Engineer: The target is the HPr-rel-A system PqqD family peptide chaperone from Thioalkalivibrio.

Target sequence: MSRRRWQRTDGLQQRTLGQECVVFHPGAGTTHLLTPAAAALMDGLAKGVAMDEAALARHLGLSEKDAEAELGRWLSSLQTADLIREHP

Starting nanobody: QLQLVESGGGLVQAGGSMRLSCAASGSISSLYMGWHRQAPGKQRELVAAILGGFTYYDDSVKGRFTISRDNTKNTVYLQMNSLKVEDTAVYYCARINVLTSDPDYWGQGTQVTVSS

Backbone model:
């Protein structure tokens, strides 16, 4: 239980436009256009589901070891936008 | 630094097929890789992209183009079928930022010319 787990921020409103995703964060008053890859990452963090980096890598079809640095960078950016939060 | 070298372009008649290759100097297994193209007088546009098991295609090529990769060869492919004259462009392989879609690195490009 030492690995950090991530969870999708509650209350986000999502709409699919083709293969892209628009996410509205009503609490922050911000709107985000997610690339197809970022949308796939957010889908792995469905409401009420917390995942560590290994589980997220498996969701994306990436090897855990190869994805370690890249996935961490993506998660940090999504956290900065408050689209995800670390699970308590 | 990652280096990307495209190959496989050339002249092809409309309706034909062509496969582009992008050889990388290092591992691409965890990277968001894509093919962009730039037609004369136009901006570069993302055509197809791949991350792990997920793919993206622009609507103009969906159903005709297929992106794939071979991680053991550090190579990304673009299979182009049912080519149209409007597909004529320089095609670039790139590593793409997952969150902004901005390319981080570019190859030199390979010309694809589709004649009617």

Analyst: Every structure and outcome here is a prediction, with no measurement behind it.

Engineer: If we introduce Tyr32Phe/Phe54Ser/Val98Leu into the nanobody, should we expect improvement?

Analyst: No, expect a large decline. The original residues touch the target's Ala37, Ala38, Ala40 and Trp74. The mutant has no reliable pose, so no single edit can be blamed.

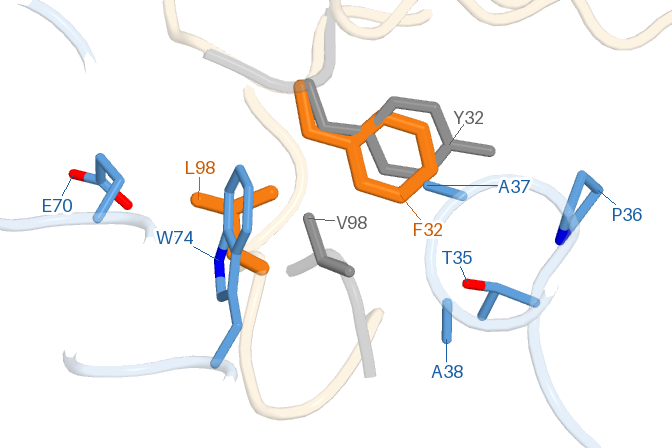
Val98Leu and Tyr32Phe are overlaid on the earlier pose near target Ala37 and Trp74, with old side chains gray, new ones orange and target residues blue. Here and below, any dashes link polar atoms that lie close in one sampled model; a bond that most other predictions lack is treated as absent in the text.

Engineer: Does Val98Phe show enhanced predicted affinity over the starting template?

Analyst: Yes, enhanced, and it becomes the template. This CDR3 residue keeps its backbone hydrogen bond to target Thr35 and its packing against Ala37, Ala38 and Trp74, and now reaches Leu41. The ring probably fills this hydrophobic patch better. The binder's Tyr32 also gains a hydrogen bond to the target's Ala37 backbone.

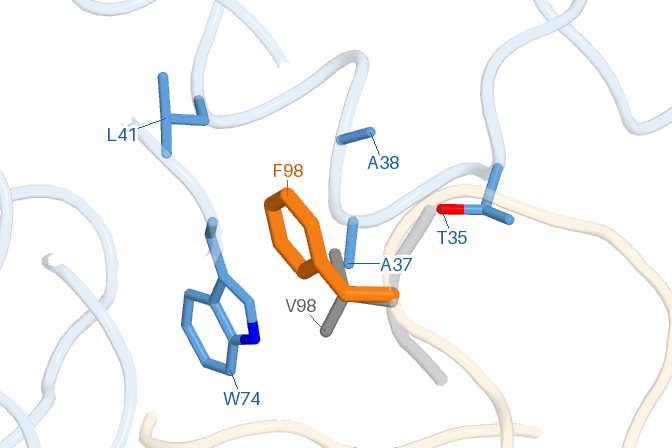
Val98Phe is shown with target Ala37, Ala38, Leu41 and Trp74.

Engineer: Would Leu51Val bind less well than the template?

Analyst: Yes, less well, by prediction. Either side chain at this CDR2 position meets target Trp74, and the mutant even adds packing elsewhere, so the contacts don't explain the decline.

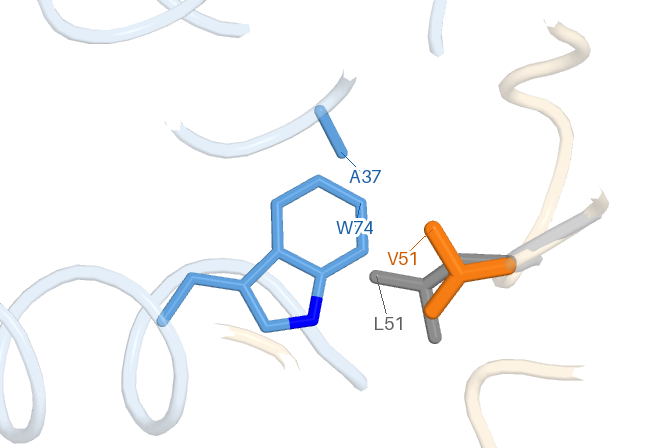
Leu51Val is shown near target Ala37 and Trp74, with the old binder overlaid on the new pose.

Engineer: Should we expect Ser29Thr/Leu51His/Arg95Val to improve the binder?

Analyst: No, expect a steep decline, with no dependable placement. Removing Arg95 could ease repulsion from target Arg73, but the other edits may disturb a hydrogen bond to target Asp66 and the packing against its Trp74.

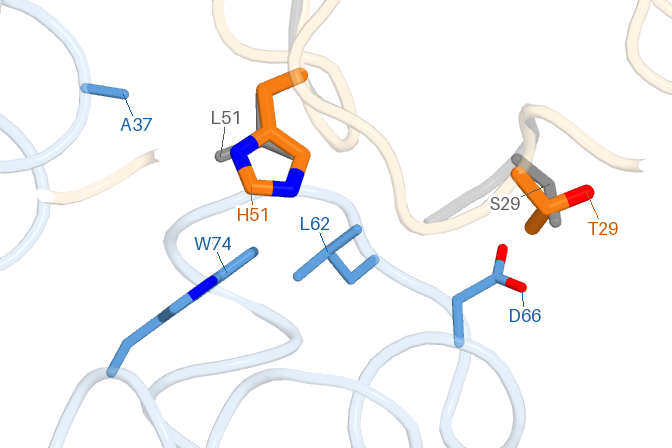
Leu51His and Ser29Thr are overlaid on the earlier pose near target Asp66 and Trp74.

Engineer: Does Tyr32Phe/Tyr56His/Phe98Tyr enhance predicted affinity?

Analyst: No, it is greatly diminished, and the pose is uncertain. The edits remove tyrosines that hydrogen-bond to the target's Ala37 backbone and Gln19, and add a hydroxyl at the hydrophobic patch. Any of these could matter.

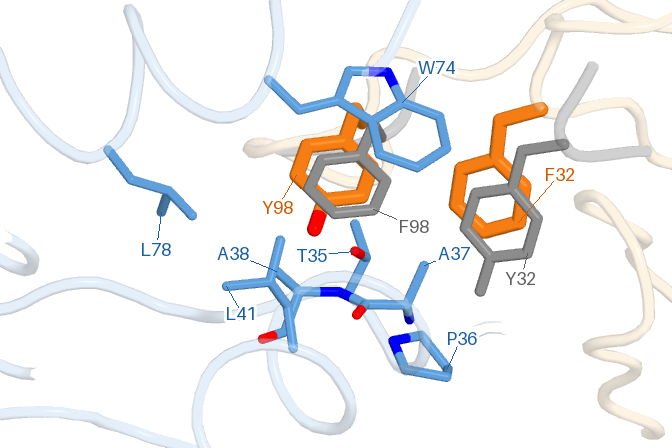
Phe98Tyr and Tyr32Phe appear beside target Ala37, Leu41 and Trp74.

Engineer: Would Gly52His/Tyr56His/Phe98Leu bind less well?

Analyst: Yes, far less well in the prediction, which settles on no clear complex. Gly52 grazes target Leu60, Gly61 and Leu62, where histidine may not fit. The binder also gives up its tyrosine against target Gln19 and Pro36, and its ring against Trp74.

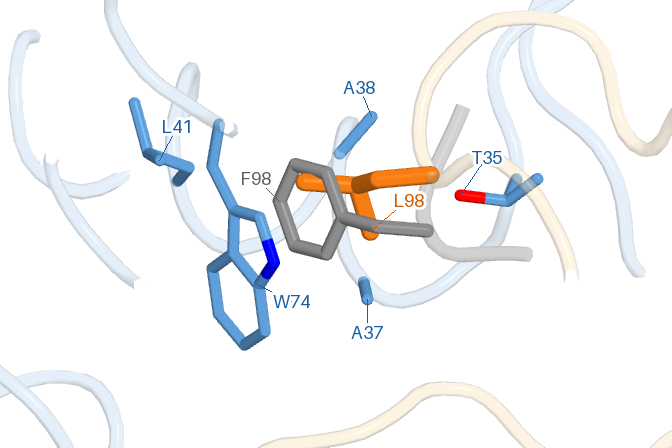
Phe98Leu is shown among target Ala37, Ala38, Leu41 and Trp74.

Engineer: If we introduce Ser29Arg/Tyr32Phe/Asp58Phe, should the binder improve?

Analyst: No, expect a large decline and no trustworthy pose. The replaced residues hydrogen-bond to the target's Asp66, Ala37 backbone and Gln19, respectively, so losing those polar links is a plausible cause.

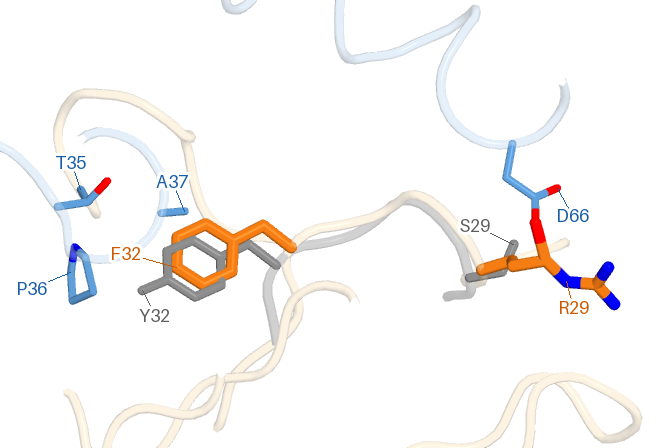
Tyr32Phe and Ser29Arg appear near target Ala37 and Asp66.

Engineer: Does Leu31Lys/Leu99Phe show higher computed affinity than the template?

Analyst: Yes, higher, and both edits carry forward. In CDR1, Leu31 only brushes target Glu70, whereas lysine forms a salt bridge with it. In CDR3, Phe99 extends the packing from target Leu78 to Ser77. The binder's Ser30 also gains contact with that glutamate. Either edit could supply the benefit.

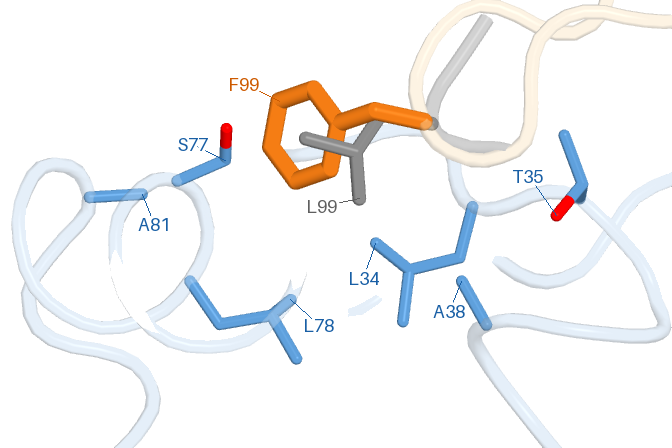
Leu99Phe is shown beside target Ser77 and Leu78.

Engineer: Would Tyr32Arg/Leu51Pro/Phe98Ser bind less well than this template?

Analyst: Yes, it is predicted to bind far less well, with no reliable placement. The edits replace side chains covering target Ala37 and Trp74, and arginine and serine probably suit that nonpolar surface poorly. Proline may also distort CDR2.

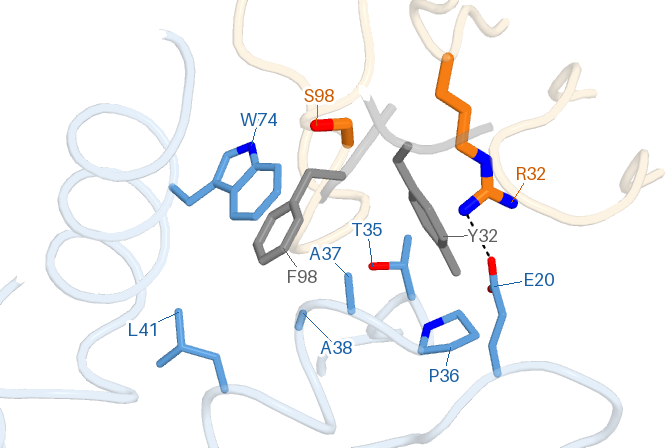
Phe98Ser and Tyr32Arg appear with target Thr35, Ala37 and Trp74.

Engineer: Should we expect improvement from Gly52Gln alone?

Analyst: No, expect a sharp decline and an unresolved pose. Glycine makes only glancing contact with target Leu60, Gly61 and Leu62. There may be no room for a side chain, or the turn may need glycine's flexibility. Both ideas fit the earlier histidine mutant.

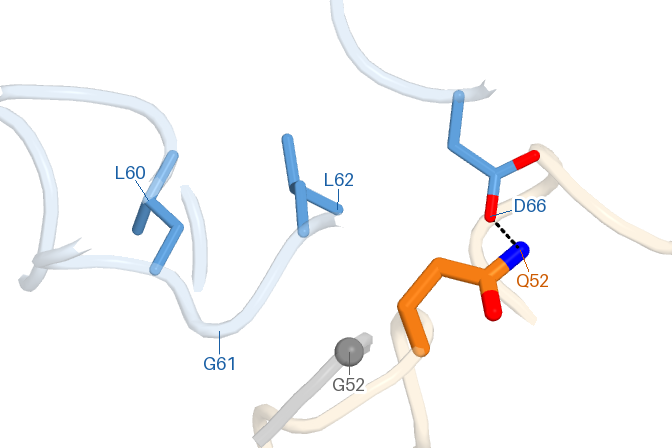
Gly52Gln is shown near target Leu60, Gly61 and Leu62.

Engineer: Does Tyr56Leu/Asn97Tyr enhance modelled affinity?

Analyst: No, it is much diminished, with no convincing complex. Tyr56 rests against target Gln19 and Pro36, while Asn97 hardly reaches target Thr35. Losing one ring or accommodating the other could be responsible.

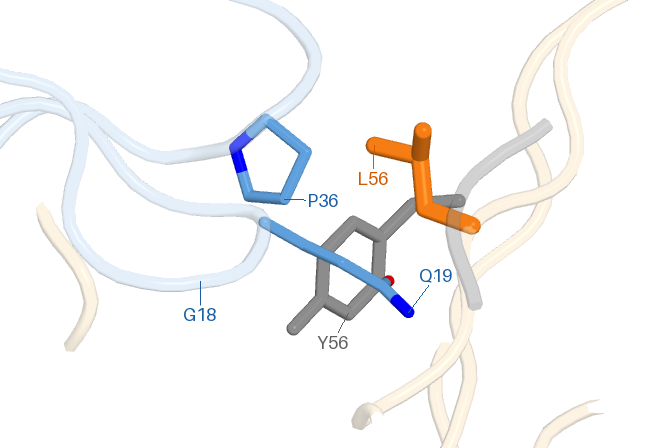
Tyr56Leu appears beside target Gln19 and Pro36.

Engineer: Would Asn97Met/Phe99Glu/Ser101Asp bind less well?

Analyst: Yes, weaker binding is predicted. Glu99 gains a salt bridge to target Arg73 and still touches Ser77, but loses Leu78. The binder's Ser30 loses its packing against target Glu70, and positions 97 and 101 stay marginal. The charge pair may not repay the lost packing.

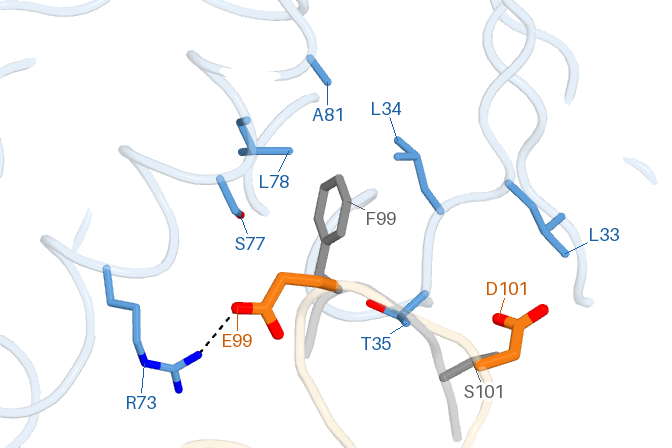
Phe99Glu and Ser101Asp are shown with target Thr35, Arg73, Ser77 and Leu78.

Engineer: If we introduce the reversal Phe98Val, should we expect improvement?

Analyst: No, expect a decline. Valine keeps the backbone hydrogen bond to target Thr35 and contact with Ala38 and Trp74, but loses Ala37 and Leu41. That supports the idea that the ring's reach matters.

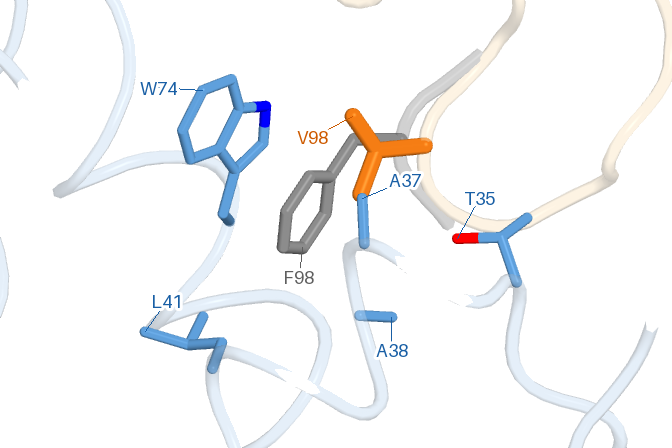
Phe98Val appears among target Ala37, Ala38, Leu41 and Trp74.

Engineer: Does Gly53Asp/Phe54Ser/Thr100Gly show enhanced predicted affinity?

Analyst: No, greatly diminished, and its placement is uncertain. Gly53 makes backbone hydrogen bonds to target Leu60 and Gly61, Phe54 covers target Pro36, Ala37 and Ala40, and Thr100 skims target Thr35. Disrupting CDR2 is a plausible cause, though no edit is isolated.

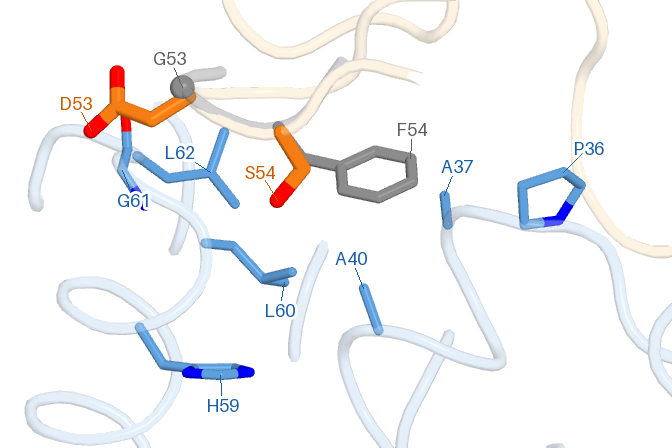
Phe54Ser and Gly53Asp are overlaid on the earlier pose near target Pro36, Ala40 and Leu60.

Engineer: Would Thr55Ala/Ile96Leu/Ser101Asn bind less well?

Analyst: No, it is predicted to bind better, and becomes the template. Asn101 packs against target Thr35, which serine only grazes, although the binder's Ser30 loses its packing against target Glu70. Positions 55 and 96 make no lasting target contact before or after, so any contribution from them is probably indirect. The credit can't be divided.

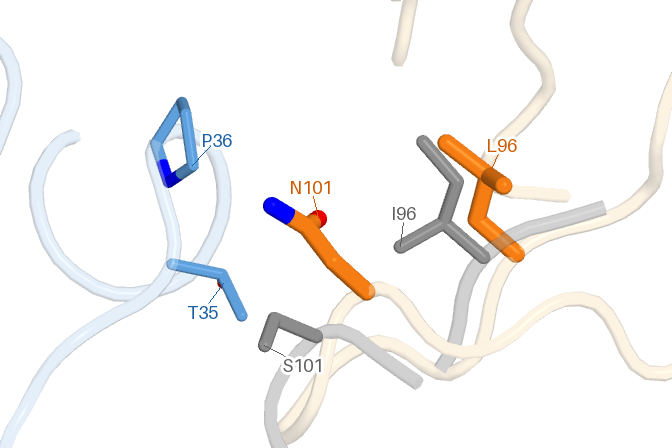
Ser101Asn and Ile96Leu are shown with target Thr35 and Pro36.

Engineer: Should we expect Phe98Pro to improve the binder?

Analyst: No, expect a large decline, with no dependable pose. Proline removes the aromatic ring from the hydrophobic patch. It also constrains the backbone and lacks an amide hydrogen, which may break the bond to target Thr35.

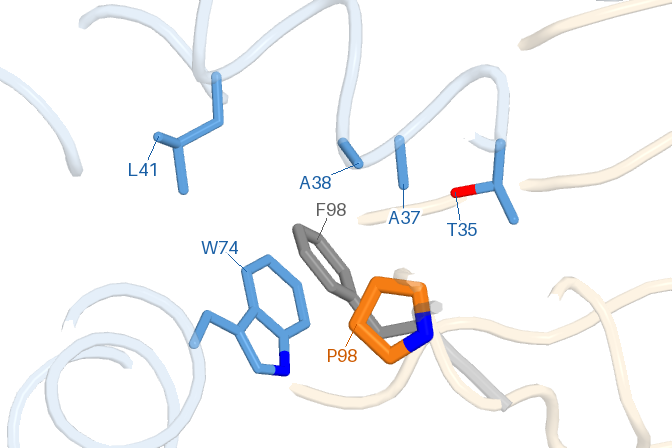
Phe98Pro appears beside target Thr35, Leu41 and Trp74.

Engineer: Which design is best overall?

Analyst: The one carrying Leu31Lys/Thr55Ala/Ile96Leu/Val98Phe/Leu99Phe/Ser101Asn. It is predicted to bind far better than the starting nanobody, with a confidently modelled interface.

Its sequence: QLQLVESGGGLVQAGGSMRLSCAASGSISSKYMGWHRQAPGKQRELVAAILGGFAYYDDSVKGRFTISRDNTKNTVYLQMNSLKVEDTAVYYCARLNFFTNDPDYWGQGTQVTVSS

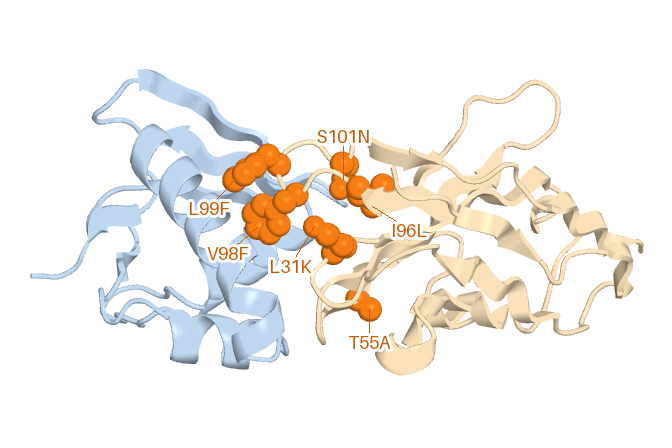
The final complex shows the target in pale blue and the binder in pale orange, with side chains that differ from the start as orange spheres.

Engineer: What does this target want from a binder?

Analyst: The predictions most clearly favor phenylalanine at binder position 98, covering the target's Ala37, Ala38, Leu41 and Trp74 while its backbone bonds to Thr35. Single edits also favor leucine over valine at binder position 51, and glycine over glutamine at 52.

Combined edits give less direct support to Lys31 opposite target Glu70, Phe99 against target Trp74 and Ser77 in the final model, and Asn101 beside target Thr35. The favored binder keeps aromatic Tyr32, Phe54 and Tyr56 around the target's Pro36 and Ala37. It also retains hydrogen bonds from Ser29 to target Asp66, Asp58 to target Gln19, and Gly53 to the target's backbone.

The predictions argue against shrinking the side chain at 98, putting proline there or adding bulk at 52, and, more tentatively, against trading hydrophobic packing for polar or charged groups.